The binder lies across a mostly greasy face of its target, the Coenzyme Q-binding protein COQ10 START domain-containing protein from Actinomycetes. That face is built from helices rich in leucine, methionine, valine and alanine, bordered by a strand and loops where a few polar and acidic groups show. No assay stands behind what follows: the structures and every effect on binding are predicted by a model.

Target sequence: MPRVEVDLPITAPPEAAWAAVVDVESYPACMDSVEAVTVTGRRDERHRTTAWSVRLQGSVLRWTEDEVIDPVARRFDFRQVSGDLGAFTGHWGVRPGPGGGSLVSLHVDFDIGIPLLADMLNPVAADALRENAAQMLAALQARLTTADHGGDG

Starting binder: KLTEKQLEKLFDALFIEGSIDAFFDVLEEIIDDSDDDDDEEFKLIKMLIDLKKKGEPISFITLVFAYIFLAQKNNQ

The binder is a 76-residue minibinder that docks mainly through its helices 3 and 4. Helix 3 sets Leu44, Met47, Leu48 and Leu51 against the target's Leu116, Leu117, Met120 and Leu121. Helix 4 places Ile61, Phe65, Ala66, Ile68 and Phe69 between the target's strand and its Val124 to Leu129 stretch. Each variant below is compared with the incumbent, the best design so far, which at first is the starting binder.

## Variant 1: Ile61 to Val

Problem: True or false: relative to the incumbent, Ile61 to Val would favor binding to the target.

Solution: False; binding is predicted to be about unchanged, and the incumbent stays. Ile61, on binder helix 4, touches the target's Leu56, Leu61, Asp84 and Leu85, and its backbone hydrogen-bonds to the backbone of Asp84. Val61 keeps only Leu61 and Asp84. Both side chains are greasy and branched, which may be why the trim costs so little.

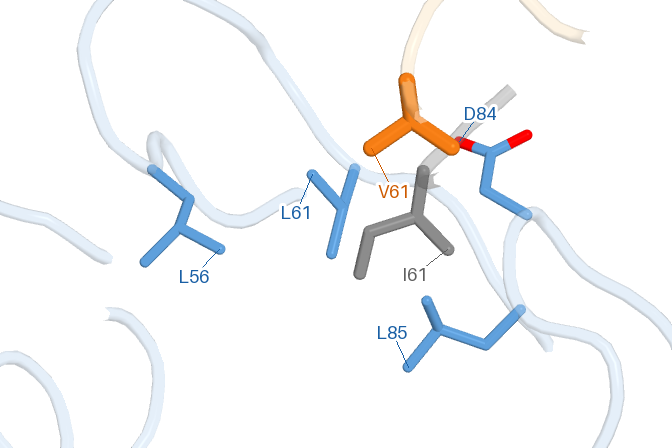
Close-up of Ile61 to Val, with the old side chain in gray, the new one in orange and the target's Leu56, Leu61, Asp84 and Leu85 in blue. The close-ups each come from a single predicted structure, whose polar contacts are dashed; the text counts only contacts that most of the models share.

## Variant 2: Phe65 to Leu with Phe69 to Ile

Problem: Does pairing Phe65 to Leu with Phe69 to Ile disrupt the binder's association with the target?

Solution: Yes, association is predicted to be strongly disrupted, and the incumbent stays. Both residues sit on binder helix 4. Phe65 rests on the target's Ala125 and Leu129; Leu65 shifts to Leu121, Val124 and Ala125. Ile69 keeps Phe69's neighbors, Met120, Leu121 and Val124. Lost aromatic bulk may matter, but the pair cannot say at which position.

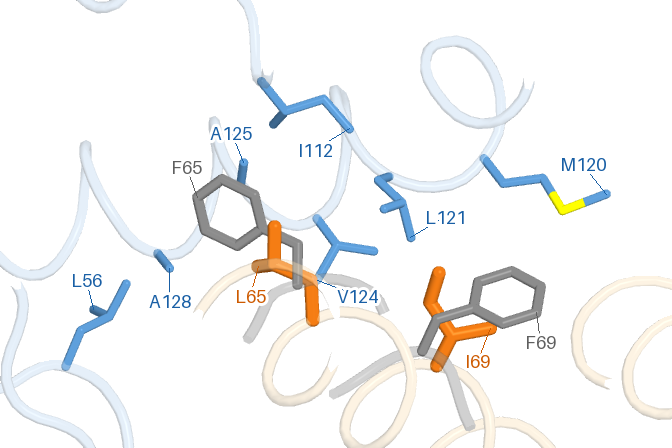
Close-up of Phe65 to Leu and Phe69 to Ile, with the target's Leu56, Ile112, Met120, Leu121, Val124, Ala125 and Ala128.

## Variant 3: Phe65 to Arg with Ala66 to Phe

Problem: Tell me plainly whether Phe65 to Arg together with Ala66 to Phe helps or harms the binder's binding.

Solution: Harms, and by a large margin in the prediction; the incumbent stays. Phe65 lies against the target's Ala125 and Leu129, and Ala66 against Leu121. The model cannot place either replacement reliably, so there are no new contacts to read. A charged Arg facing greasy residues is a plausible problem, though the bulkier Phe66 may share the blame.

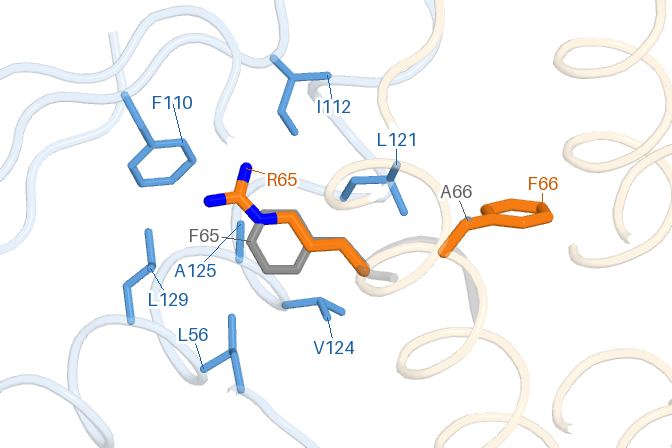
Close-up of Phe65 to Arg and Ala66 to Phe, laid onto the earlier design's pose, with the target's Leu56, Phe110, Ile112, Leu121, Val124, Ala125 and Leu129.

## Variant 4: Leu44 to Val with Val64 to Ala

Problem: True or false: relative to the incumbent, Leu44 to Val plus Val64 to Ala would favor binding to the target.

Solution: False; the pair is predicted to disfavor binding, and the incumbent stays. Leu44, on binder helix 3, covers the target's Met120 and Leu121, while Val44 reaches only Met120. On helix 4, Val64 grazes the target's Leu56, Ser59 and Leu61; Ala64 has no lasting contact. Both edits shrink greasy side chains, a likely cost that cannot be divided between them.

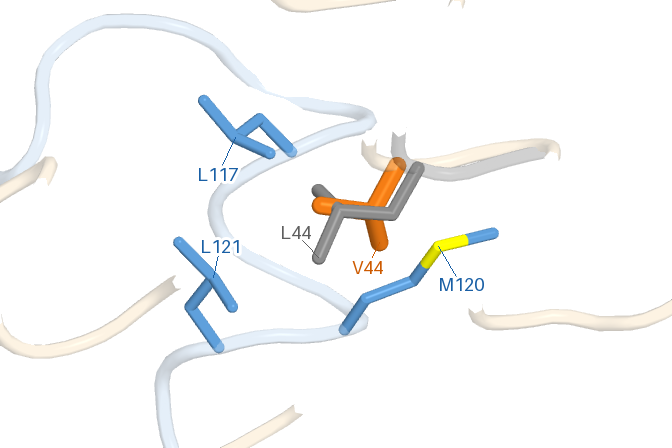
Close-up of Leu44 to Val, with the target's Leu117, Met120 and Leu121.

## Variant 5: Phe65 to His

Problem: Does Phe65 to His disrupt the binder's association with the target?

Solution: Yes, the predicted disruption is large, and the incumbent stays. Phe65 touches the target's Ala125 and Leu129; His65 holds on to Ala125 alone. Farther along, the backbone hydrogen bond between the binder's Ile61 and the target's Asp84 also disappears. This edit stands alone, so the loss follows from it. A likely reason is that His is more polar than Phe, and its surroundings here are greasy.

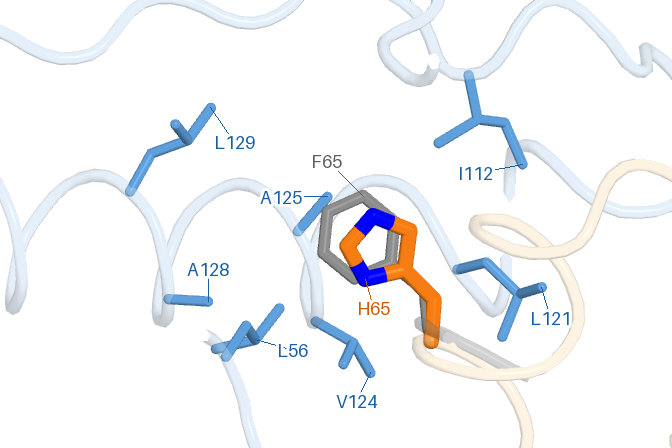
Close-up of Phe65 to His, with the target's Leu56, Ile112, Leu121, Val124, Ala125, Ala128 and Leu129.

## Variant 6: Ala66 to Leu with Phe69 to Tyr

Problem: Tell me plainly whether Ala66 to Leu together with Phe69 to Tyr helps or harms the binder's binding.

Solution: Neither, really, as far as the model predicts; the incumbent stays. Leu66 still meets the target's Leu121, as Ala66 does. Tyr69 keeps Met120, Leu121 and Val124, the same neighbors as Phe69. Tyr preserves the aromatic ring, which may explain its easy fit, although opposing effects from the two edits could also cancel.

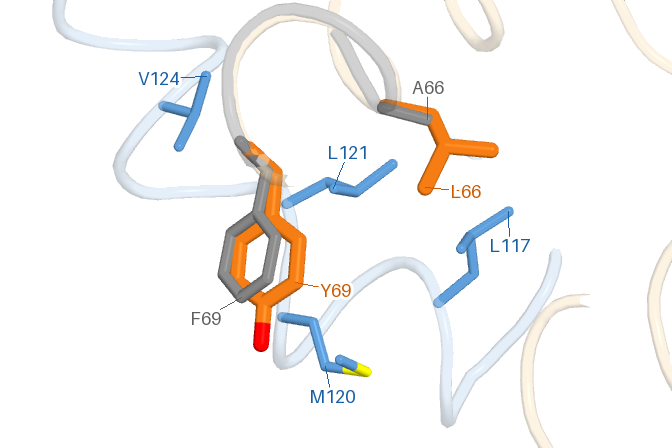
Close-up of Phe69 to Tyr and Ala66 to Leu, with the target's Leu117, Met120, Leu121 and Val124.

## Variant 7: Leu44 to Tyr with Ile58 to Met

Problem: True or false: relative to the incumbent, Leu44 to Tyr plus Ile58 to Met would favor binding to the target.

Solution: False; binding is predicted to be about unaffected, and the incumbent stays. Tyr44 keeps Leu44's contact with the target's Met120 but gives up Leu121. Ile58, in the loop before binder helix 4, touches the target's Ile114; Met58 turns to Leu117 instead. One greasy contact replaces another there, which may help keep the balance even.

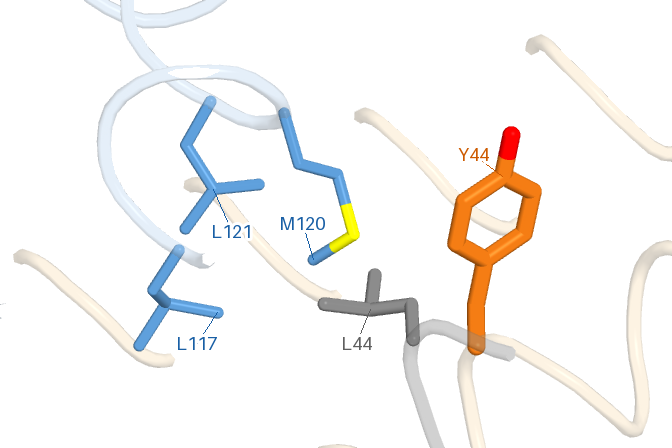
Close-up of Leu44 to Tyr, with the target's Leu117, Met120 and Leu121.

## Variant 8: Leu48 to Tyr with Phe69 to Met

Problem: Does pairing Leu48 to Tyr with Phe69 to Met disrupt the binder's association with the target?

Solution: Yes, strongly, according to the prediction, and the incumbent stays. On binder helix 3, Tyr48 still meets the target's Leu117, as Leu48 does. On helix 4, Met69 keeps Leu121 and Val124 but loses Phe69's contact with Met120. That small change hardly accounts for so large a drop, and the pair leaves open which edit is responsible.

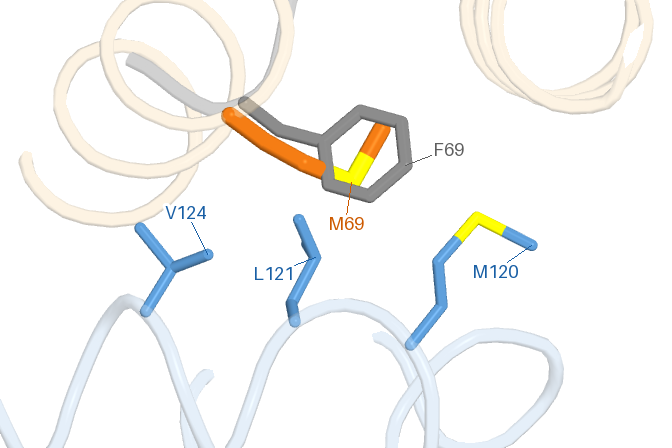
Close-up of Phe69 to Met, with the target's Met120, Leu121 and Val124.

## Variant 9: Phe65 to Leu

Problem: Tell me plainly whether Phe65 to Leu, made alone, helps or harms the binder's binding.

Solution: Helps, the model predicts, and this variant becomes the incumbent. Phe65 touches the target's Ala125 and Leu129; Leu65 settles on Val124 and Ala125. A smaller greasy side chain may simply suit this spot better. The result also recasts variant 2: with Leu65 favorable alone, Ile69 becomes the likelier source of that pair's trouble.

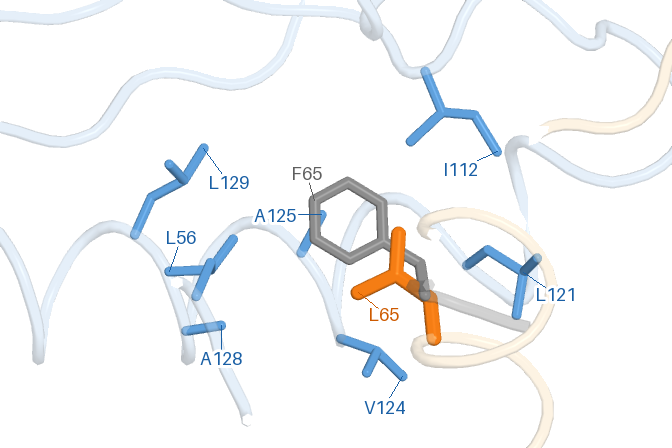
Close-up of Phe65 to Leu, with the target's Leu56, Ile112, Leu121, Val124, Ala125, Ala128 and Leu129.

## Variant 10: Met47 to Arg with Ile68 to Thr

Problem: True or false: relative to the incumbent, which now carries Leu65, Met47 to Arg plus Ile68 to Thr would favor binding to the target.

Solution: True, by prediction, and both edits are carried forward. Met47, on binder helix 3, rests on the target's Leu116 and Leu117. Arg47 stays on Leu116, hydrogen-bonds to that residue's backbone and forms a salt bridge with Asp119. On helix 4, Thr68 keeps Ile68's contact with Val124 but drops Gln57. Pairing opposite charges is a plausible source of the gain, though Thr68's share is unknown.

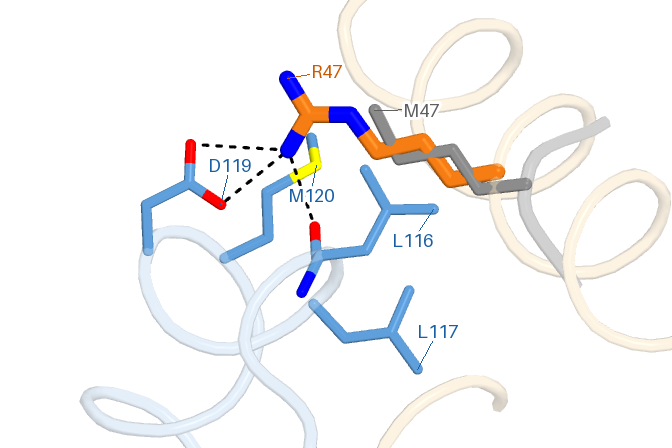
Close-up of Met47 to Arg, with the target's Leu116, Leu117, Asp119 and Met120.

## Variant 11: Ile61 to Val with Gln72 to Arg

Problem: Does pairing Ile61 to Val with Gln72 to Arg disrupt the binder's association with the target?

Solution: No, association is predicted to be about unaffected, and the incumbent stays. In this incumbent Ile61 touches only the target's Leu61, and Val61 does the same. Gln72, near the end of binder helix 4, merely brushes Val124, and Arg72 finds no stable partner. With so little changed at the interface, a flat result is unsurprising.

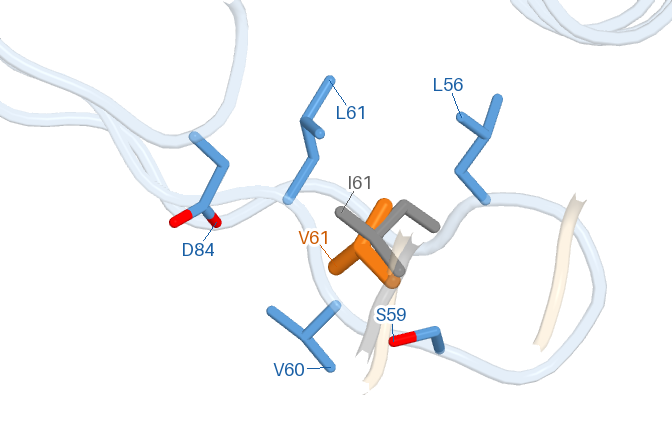
Close-up of Ile61 to Val, with the target's Leu56, Ser59, Val60, Leu61 and Asp84.

## Variant 12: Phe60 to Leu

Problem: Tell me plainly whether Phe60 to Leu helps or harms the binder's binding.

Solution: Neither, really; the model predicts about equal binding, and the incumbent stays. Phe60, at the start of binder helix 4, rests on the target's Ser59, and Leu60 only skims it. Ser59 is small and polar, so a large greasy ring probably gains little there.

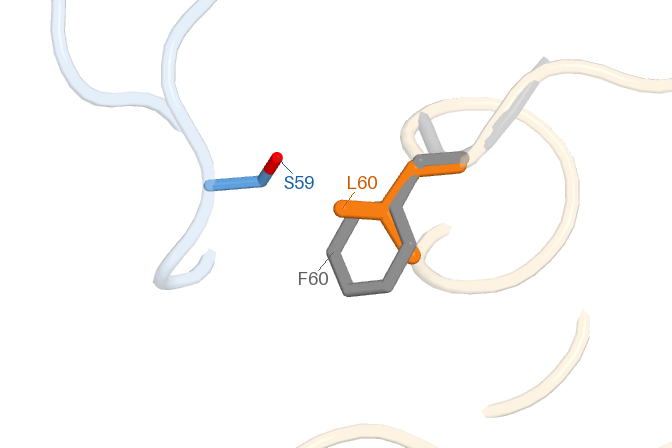
Close-up of Phe60 to Leu, with the target's Ser59.

## Variant 13: Asp33 to Glu with Ile61 to Val

Problem: True or false: relative to the incumbent, Asp33 to Glu plus Ile61 to Val would favor binding to the target.

Solution: False; predicted binding is about the same, and the incumbent stays. Asp33, on binder helix 2, has no steady contact with the target, and neither does Glu33. Val61 keeps Ile61's contact with the target's Leu61. The first edit also preserves the negative charge, so little is altered.

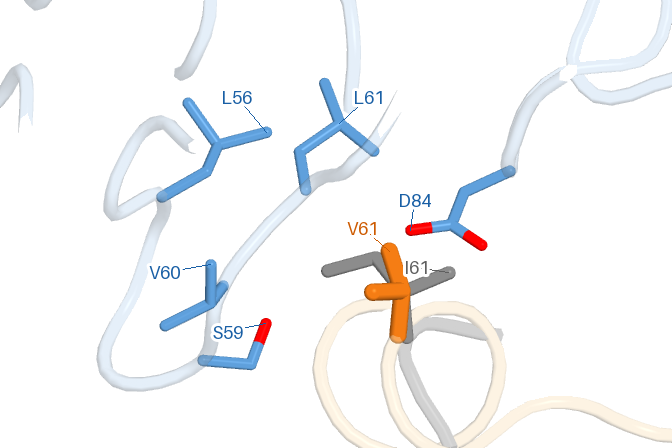
Close-up of Ile61 to Val, with the target's Leu56, Ser59, Val60, Leu61 and Asp84.

## Variant 14: Lys43 to Ile

Problem: Does Lys43 to Ile disrupt the binder's association with the target?

Solution: No, association is predicted to be about unaffected, and the incumbent stays. Lys43, on binder helix 3, lies along the target's Met120, and Ile43 does too. Lys43 has no charged partner on the target, which may be why losing its charge matters little.

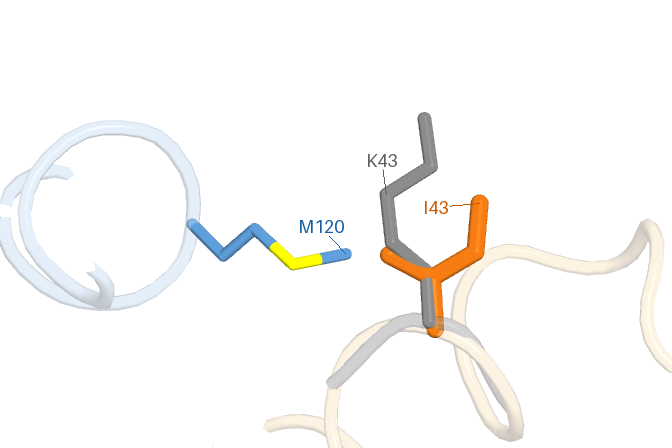
Close-up of Lys43 to Ile, with the target's Met120.

## Variant 15: Ile61 to Val

Problem: Tell me plainly whether Ile61 to Val, now made alone in the current incumbent, helps or harms the binder's binding.

Solution: Neither, really, in the model's prediction, and the incumbent stays. Val61 keeps Ile61's contact with the target's Leu61 and adds Asp84. The extra contact brings no clear gain, perhaps because a greasy side chain has little to offer an acidic one.

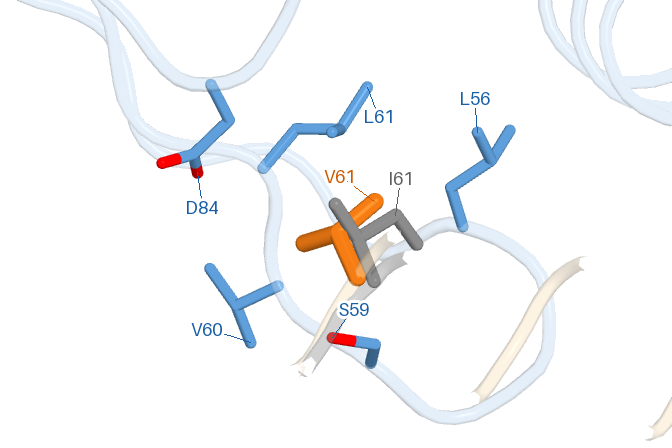
Close-up of Ile61 to Val, with the target's Leu56, Ser59, Val60, Leu61 and Asp84.

## Variant 16: Lys43 to Trp with Leu65 to Met

Problem: True or false: relative to the incumbent, Lys43 to Trp plus Leu65 to Met would favor binding to the target.

Solution: False; the pair is predicted to disfavor binding, and the incumbent stays. Trp43 spreads over the target's Leu116, Leu117 and Met120, and Met65 adds Ala128 to Leu65's Val124 and Ala125. Yet Arg47 loses both its hydrogen bond to Leu116 and its salt bridge with Asp119. Those polar losses may outweigh the added greasy contact; which edit causes them is unresolved.

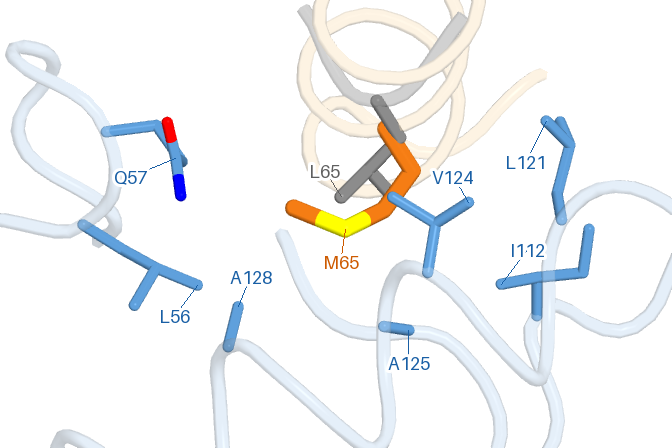
Close-up of Leu65 to Met, with the target's Leu56, Gln57, Ile112, Leu121, Val124, Ala125 and Ala128.

## Variant 17: Leu51 to Tyr

Problem: Does Leu51 to Tyr disrupt the binder's association with the target?

Solution: No, association is predicted to be about unaffected, and the incumbent stays. Leu51, late in binder helix 3, touches the target's Leu116 and Leu117. Tyr51 keeps Leu117 and exchanges Leu116 for Ile114. Trading one greasy neighbor for another may explain the even result.

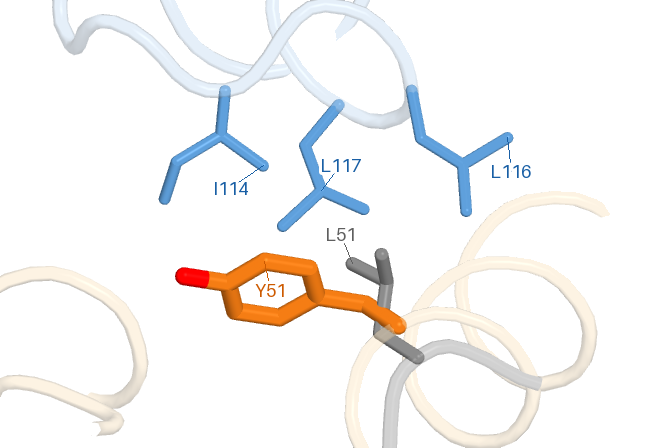
Close-up of Leu51 to Tyr, with the target's Ile114, Leu116 and Leu117.

## The best design and its lessons

The best design overall is variant 10, which carries Leu65, Arg47 and Thr68. It is predicted to bind far better than the starting binder, and its modelled interface is confident.

Final binder: KLTEKQLEKLFDALFIEGSIDAFFDVLEEIIDDSDDDDDEEFKLIKRLIDLKKKGEPISFITLVLAYTFLAQKNNQ

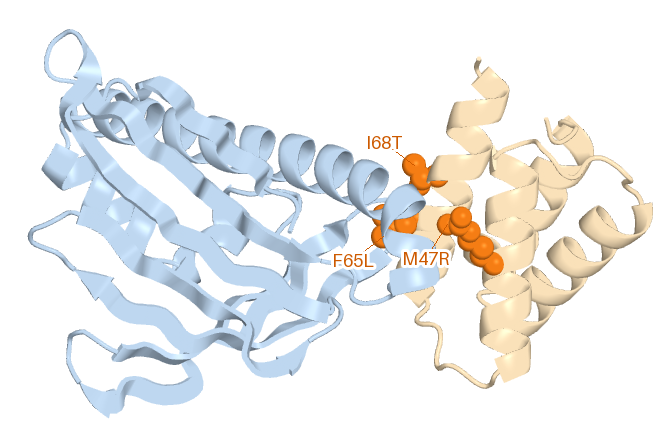
The whole final complex, with the target in pale blue, the binder in pale orange and the side chains that differ from the start as orange spheres.

What does this target want from a binder? The predictions favor a greasy core supplied by helices 3 and 4. Position 65, facing the target's Val124 and Ala125, needs a compact greasy side chain: Leu does better than Phe, and His does far worse. Arg and Met also fall short there, but only in company with other edits.

Position 69, against Met120, Leu121 and Val124, seems to want an aromatic ring. Phe serves and Tyr is tolerated, while the variants with Ile or Met fall far behind, each with a second edit aboard. Leu44 and Leu48 belong to the same greasy surface. Shrinking Leu44 or enlarging Leu48 is best avoided, though both warnings come from paired edits.

Position 47 is the place for a positive charge, since Arg can reach Asp119 while staying on Leu116. Its benefit arrived together with Thr68, so the credit remains shared. Bulky changes nearby deserve caution, because the pair with Trp43 and Met65 costs Arg47 its polar contacts.

Elsewhere there is freedom. Val at 61, Leu at 60, Ile at 43 and Tyr at 51 all leave predicted binding about level, which makes these positions useful for adjusting other properties of the binder.